# Design review: a minibinder against a Photorhabdus protein

The target was a protein sequence from Photorhabdus luminescens subsp. laumondii TTO1, genome segment 2/17.

Target sequence: MKHESIQLAREEVNAIIKLILYIKFECEDPGTLIYSSSPLINSALEKMLNMYGYKDDWDKVFSKFLEADKNFVIKRVEYLEKHENSPLDEGIKQQILSNHAYPYKW

Starting binder: GIDARVHYLLRKFFFLADDMEPTEEQKKKMKEVRIQLEELIKEVEASKEIDGELKSIYINVLKMMVDNLLFLENR

All structures and binding outcomes here were predicted from modelled interfaces, and none was measured.

## Trial 1: M64Y/N68Q

The M64Y/N68Q variant was predicted to bind worse than the starting design and was dropped. On binder helix 3, Met64 had rested against target Tyr52, Tyr54 and Trp58, while Asn68 had hydrogen-bonded to target Arg10. The variant could not be placed reliably. A rigid tyrosine may have suited that aromatic patch less than flexible methionine, but the swaps' effects could not be separated.

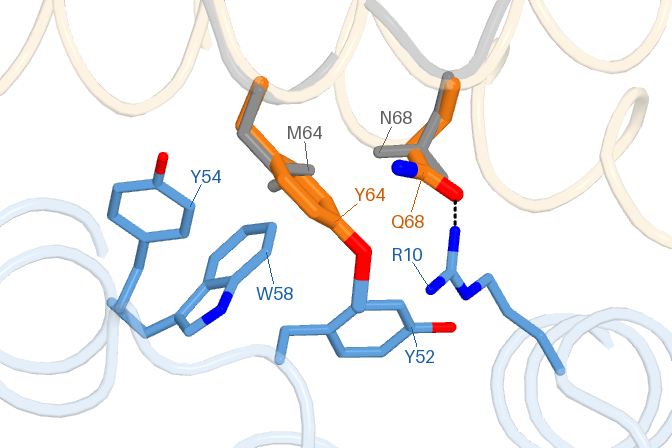
M64Y/N68Q beside target Arg10, Tyr52, Tyr54 and Trp58, with old side chains gray, new ones orange and target residues blue. Only one of the repeated predictions is pictured each time, with dashes for its possible hydrogen bonds; the text goes by what most predictions agree on, which may be fewer bonds.

## Trial 2: N60D

The binder with N60D underperformed the working design, still the starting sequence, in predicted binding. Asn60, on binder helix 3, had only grazed target Tyr54 and Asp57. No dependable pose emerged for the variant, though repulsion between the new carboxylate and target Asp57 was a plausible cause. Asparagine stayed.

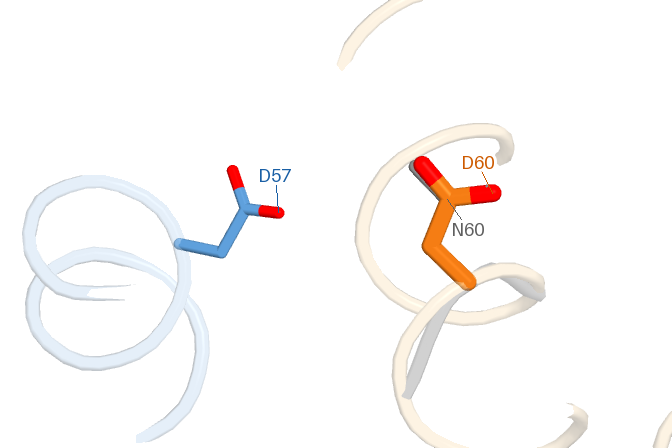
N60D laid onto the earlier design's pose, beside target Asp57.

## Trial 3: F15Q

The F15Q form was predicted to perform better against the target and became the working design. Phe15, on binder helix 1, had touched target Lys18, Tyr22 and Glu26, whereas glutamine met only Lys18. The reduced contact did not explain the gain, although a polar amide may have suited this charged patch better than a hydrophobic ring.

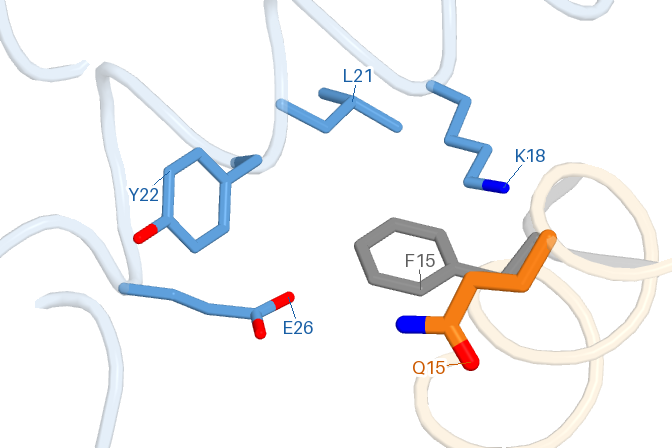
F15Q with target Lys18, Leu21, Tyr22 and Glu26.

## Trial 4: F13V

The F13V swap brought a large decline in predicted binding and was discarded. Phe13, on binder helix 1, had made only glancing contact with target Asn14 and Tyr52, too little to account for the loss. The variant's placement was uncertain. Valine branches at its beta carbon and favors helices less, so it may have unsettled this one.

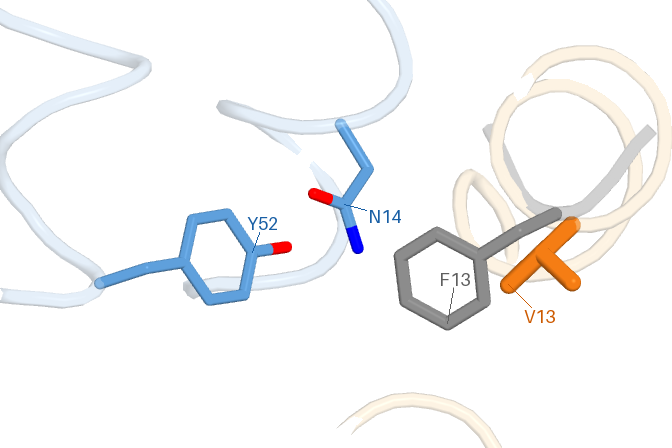
F13V overlaid on the earlier design's pose, near target Asn14 and Tyr52.

## Trial 5: D19V

Modelled binding improved after D19V, and the swap was carried forward. In the loop after binder helix 1, aspartate and valine alike only brushed target Glu11. Elsewhere, binder Gln15 and Asp18 lost their packing against target Lys18 and Asn14, respectively. With no new contact to credit, the benefit may have come from removing a negative charge near target Glu11.

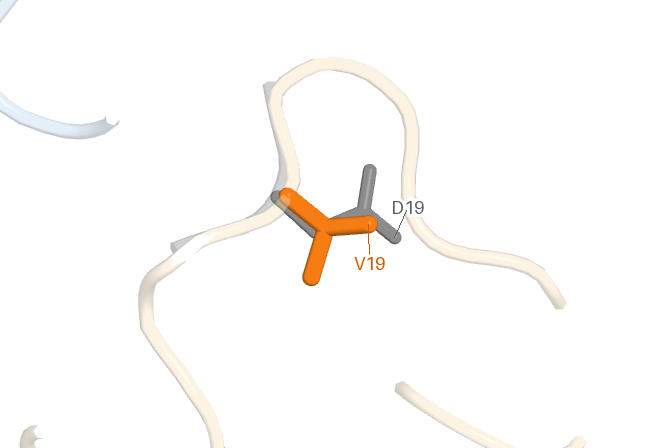
D19V, with no target residue close enough to be drawn.

## Trial 6: F14Y/F71D

The F14Y/F71D variant showed no clear gain or loss in predicted binding and was not adopted. On binder helix 1, Tyr14 retained phenylalanine's contacts with target Asn14, Ile17 and Lys18 but lost Leu49 and Tyr52. On binder helix 3, Phe71 had scarcely reached target Glu11, while Asp71 sat near that like charge and formed a salt bridge with target Arg10. Gains and losses may have cancelled.

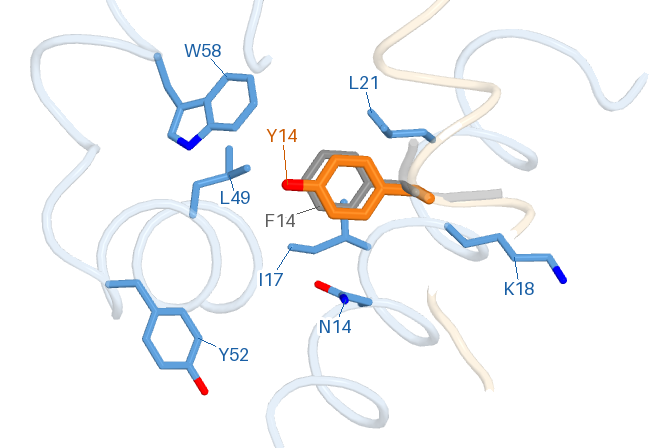
F14Y among target Asn14, Ile17, Lys18, Leu49 and Tyr52.

## Trial 7: R11M

The binder with R11M fell far short of the working design in computed binding and was dropped. Arg11, on binder helix 1, had lain against target Leu21 and Phe25 and formed salt bridges with target Glu26 and Asp69. Methionine kept only the Leu21 contact. The site appeared to need both arginine's long nonpolar stem and its charged tip.

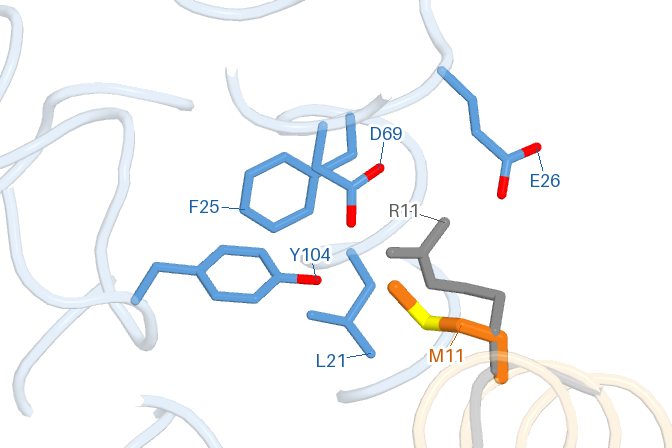
R11M with target Leu21, Phe25, Glu26 and Asp69.

## Trial 8: M64H

The M64H form performed worse than the working design in the prediction, so methionine stayed on binder helix 3. Both residues touched target Tyr52, and histidine added a hydrogen bond to its backbone. That bond may not have repaid the cost of taking a polar ring out of water. As with the earlier tyrosine, lost flexibility could also have mattered.

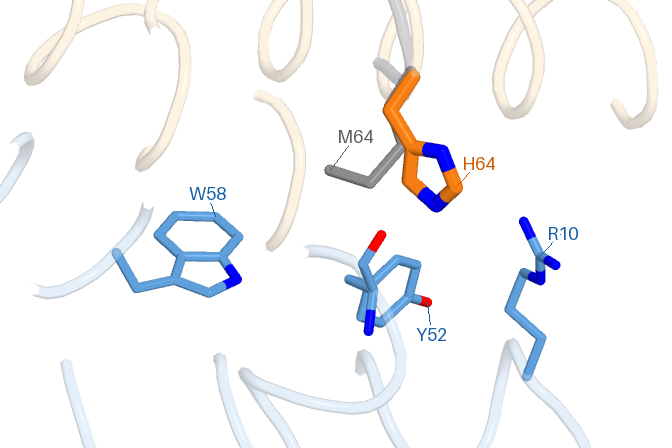
M64H beside target Arg10, Tyr52 and Trp58.

## Trial 9: V61Y

The V61Y swap led to a decline in predicted binding and was set aside. Val61, on binder helix 3, had touched target Trp58, and tyrosine also reached target Tyr52, Gly53 and Val61. Although some outlying contacts appeared, binder His7 lost its hydrogen bond to target Lys64, and binder Leu10 and Arg11 lost target Phe62 and Leu21. The bulky ring may have nudged helix 1 out of position.

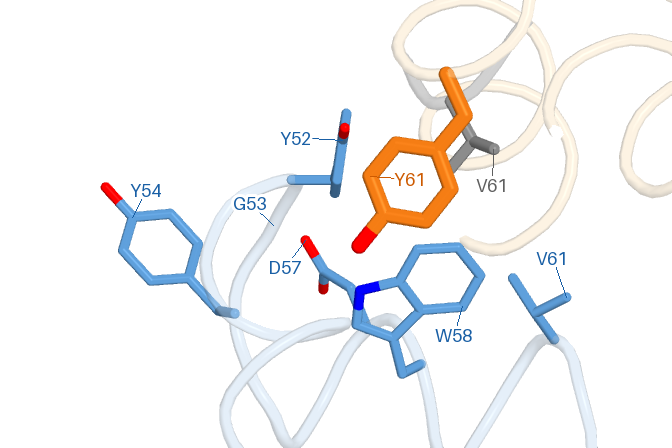
V61Y among target Tyr52, Gly53, Trp58 and Val61.

## Trial 10: H7T

Predicted binding was sharply reduced after H7T, which was discarded. His7, on binder helix 1, had hydrogen-bonded to the backbone of target Val61 and Lys64 while nestling among target Val61, Phe62, Leu66 and Tyr104. Threonine lost the Lys64 bond and the Val61 packing, and contacts shifted elsewhere. It was probably too short to span both backbone sites.

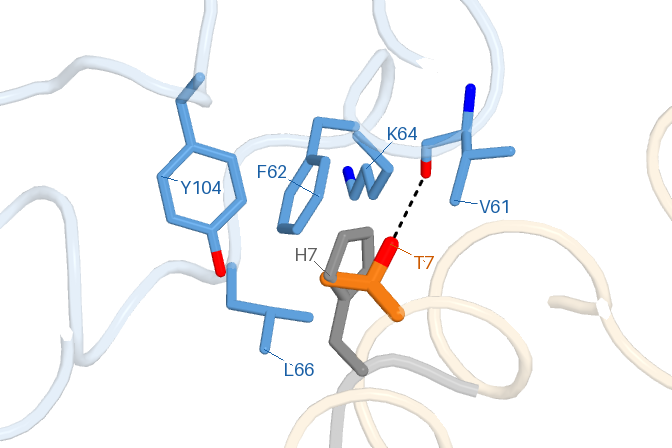
H7T with target Val61, Phe62, Lys64, Leu66 and Tyr104.

## Trial 11: F14A

The F14A variant was predicted to bind far worse and was dropped. The Phe14 ring on binder helix 1 had sat among target Asn14, Ile17, Lys18, Leu49 and Tyr52. The variant yielded no trustworthy pose, but alanine's methyl group presumably left much of this partly hydrophobic site unfilled.

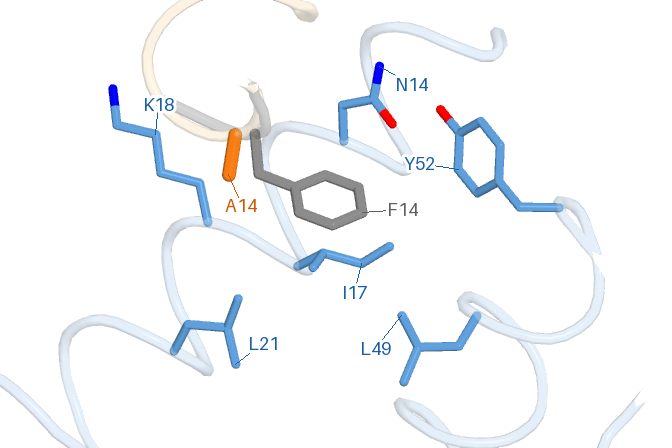
F14A laid onto the earlier design's pose, among target Asn14, Ile17, Lys18, Leu49 and Tyr52.

## Trial 12: F13T

The binder with F13T trailed the working design in modelled binding and was not kept. Threonine lost binder Phe13's faint contacts with target Asn14 and Tyr52. Other contacts came and went, with binder His7, Leu10 and Arg11 each losing an interaction. Threonine is beta-branched like valine, so both results suggested an indirect effect on the shape of helix 1.

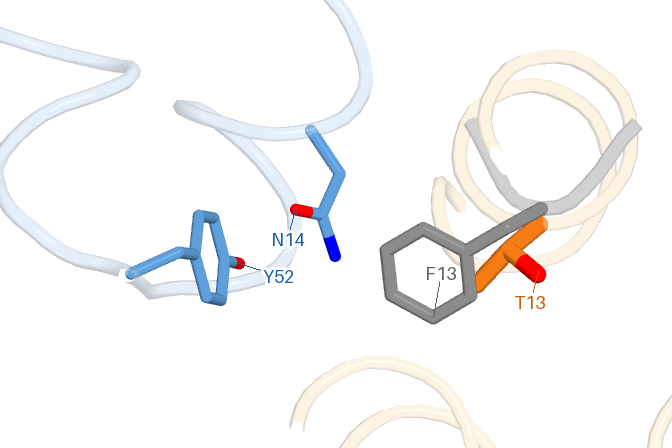
F13T near target Asn14 and Tyr52.

## Trial 13: I57A

The I57A form was predicted to perform far better than the working design and replaced it. On binder helix 3, alanine preserved isoleucine's contacts with target Asp57 and Lys60. Nearby, binder Asn60 gained a hydrogen bond to target Asp57, binder Glu53 packed against target Lys60, and binder Val61 met target Val61. Trimming the side chain probably let the helix settle closer.

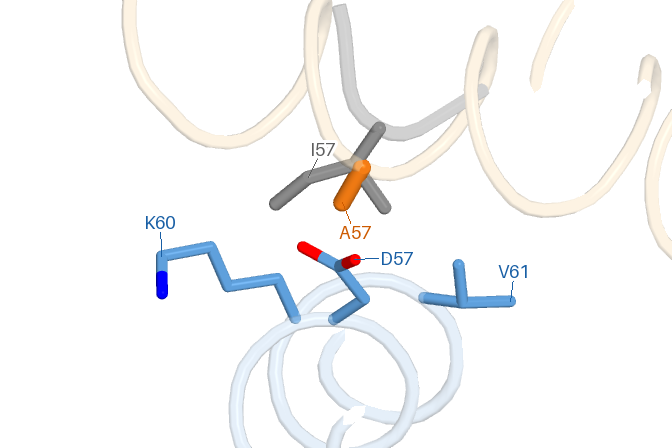
I57A beside target Asp57, Lys60 and Val61.

## Trial 14: E53R

The E53R swap produced essentially no change in predicted binding, so glutamate stayed. Glu53, on binder helix 3, had both packed against target Lys60 and formed a salt bridge with it. Arginine kept only the packing. Tolerance of a charge reversal suggested that this bridge contributed little, as is common for ion pairs exposed to water.

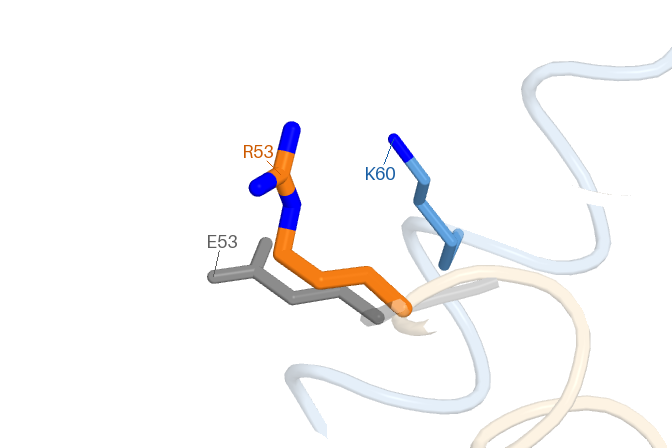
E53R beside target Lys60.

## Trial 15: H7M/V61Y

Computed binding fell steeply after H7M/V61Y, and neither swap was kept. On binder helix 1, Met7 lacked histidine's backbone hydrogen bonds and touched only target Phe62 and Tyr104. On binder helix 3, Tyr61 reached further than valine and hydrogen-bonded to the backbone of target Leu49. V61Y alone had been unfavorable in an earlier working design, so both swaps may have contributed.

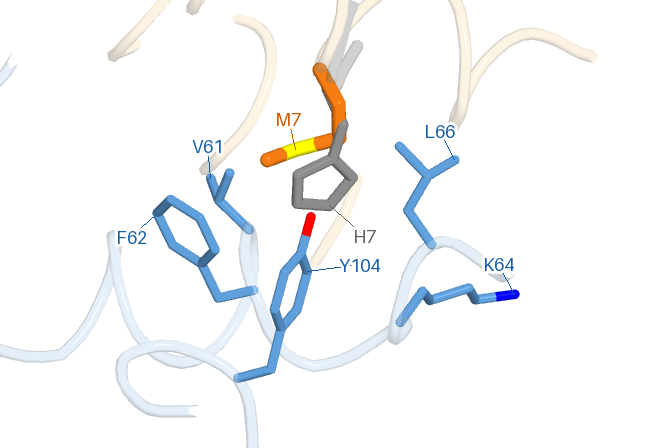
H7M with target Val61, Phe62, Lys64, Leu66 and Tyr104.

## Trial 16: V61N

The V61N variant was dropped for weaker predicted binding. On binder helix 3, asparagine held valine's contact with target Trp58 but lost target Val61, while binder Phe14 gained contact with target Trp58. A polar amide was probably a poor partner for these hydrophobic side chains.

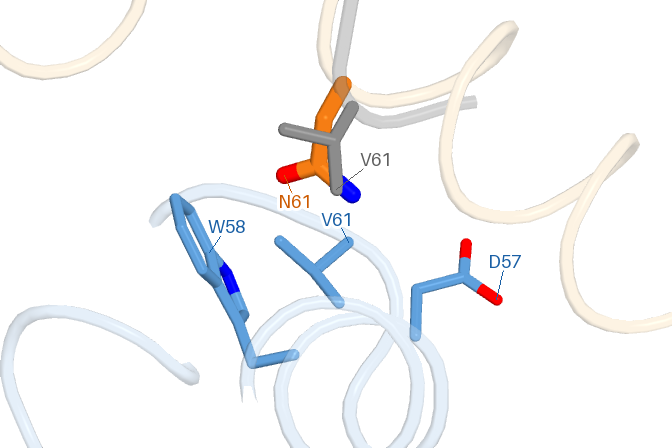
V61N near target Asp57, Trp58 and Val61.

## Trial 17: V61I/F71D

The binder with V61I/F71D was predicted to outbind the working design, and both helix 3 swaps were carried forward. Binder Ile61 kept valine's contacts with target Trp58 and Val61 and added target Tyr54 and Asp57. Binder Asp71 replaced a marginal contact with target Glu11 by a close approach of like charges. Fuller packing by isoleucine seemed the likelier benefit, but neither swap was tried alone.

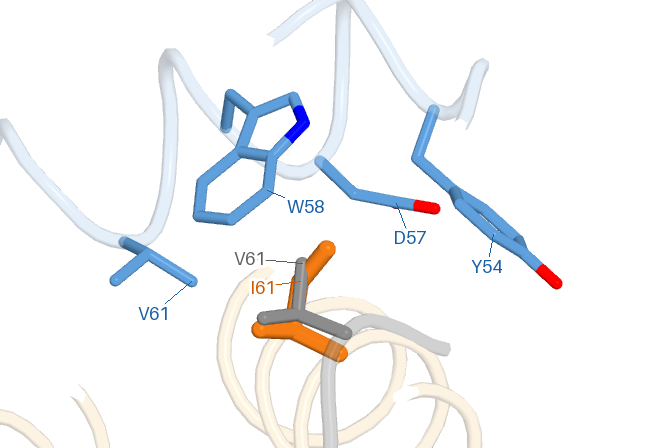
V61I among target Tyr54, Asp57, Trp58 and Val61.

## Trial 18: H7Y

The H7Y form was predicted to perform worse than the working design, so histidine remained. Tyrosine reproduced histidine's packing and backbone hydrogen bonds from binder helix 1. However, binder Arg11 lost target Leu21 and its salt bridge to target Glu26, and binder Ile61 lost target Val61. Accommodating the larger ring may have disturbed these neighbors.

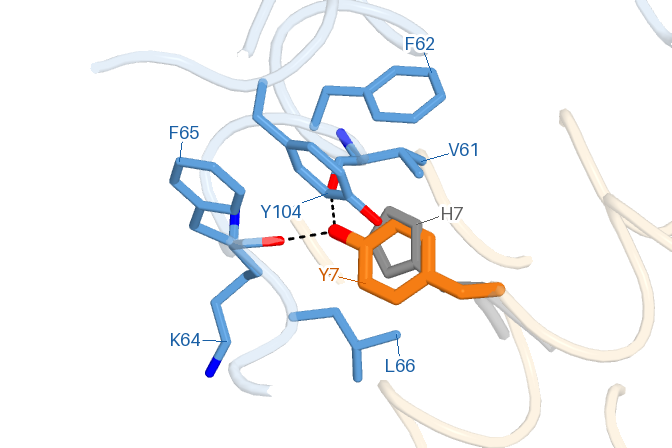
H7Y with target Val61, Phe62, Lys64, Leu66 and Tyr104.

## The design with F15Q/D19V/I57A/V61I/F71D

The best design overall came from trial 17. It had a confidently modelled interface and was predicted to bind far better than the starting design.

Final binder: GIDARVHYLLRKFFQLADVMEPTEEQKKKMKEVRIQLEELIKEVEASKEIDGELKSAYINILKMMVDNLLDLENR

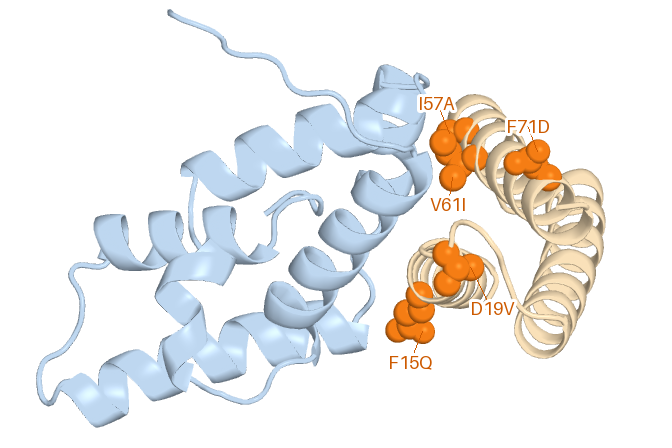
The whole final complex, with the target pale blue, the binder pale orange and side chains that differ from the start as orange spheres.

## What the predictions favored

On binder helix 1, the predictions favored His7 for hydrogen bonds to the target backbone, Arg11 for target Glu26 and Asp69, and a large aromatic at position 14 against target Ile17, Leu49 and Tyr52. Binder Phe13 mattered despite its minimal contact. Glutamine was preferred over phenylalanine at binder position 15, and valine over aspartate at 19.

On binder helix 3, they favored a small residue at 57, neutral Asn60 opposite target Asp57, a medium aliphatic side chain at 61 against target Trp58, and flexible Met64 along the target's aromatic patch. Charge at binder position 53 mattered little, and the contribution of binder Asp71 remained unresolved.

The binder changes that the predictions argued against were replacing His7, neutralizing Arg11, truncating Phe14, and introducing beta branching at 13, an acid at 60, a bulky or polar residue at 61, or a polar ring at 64.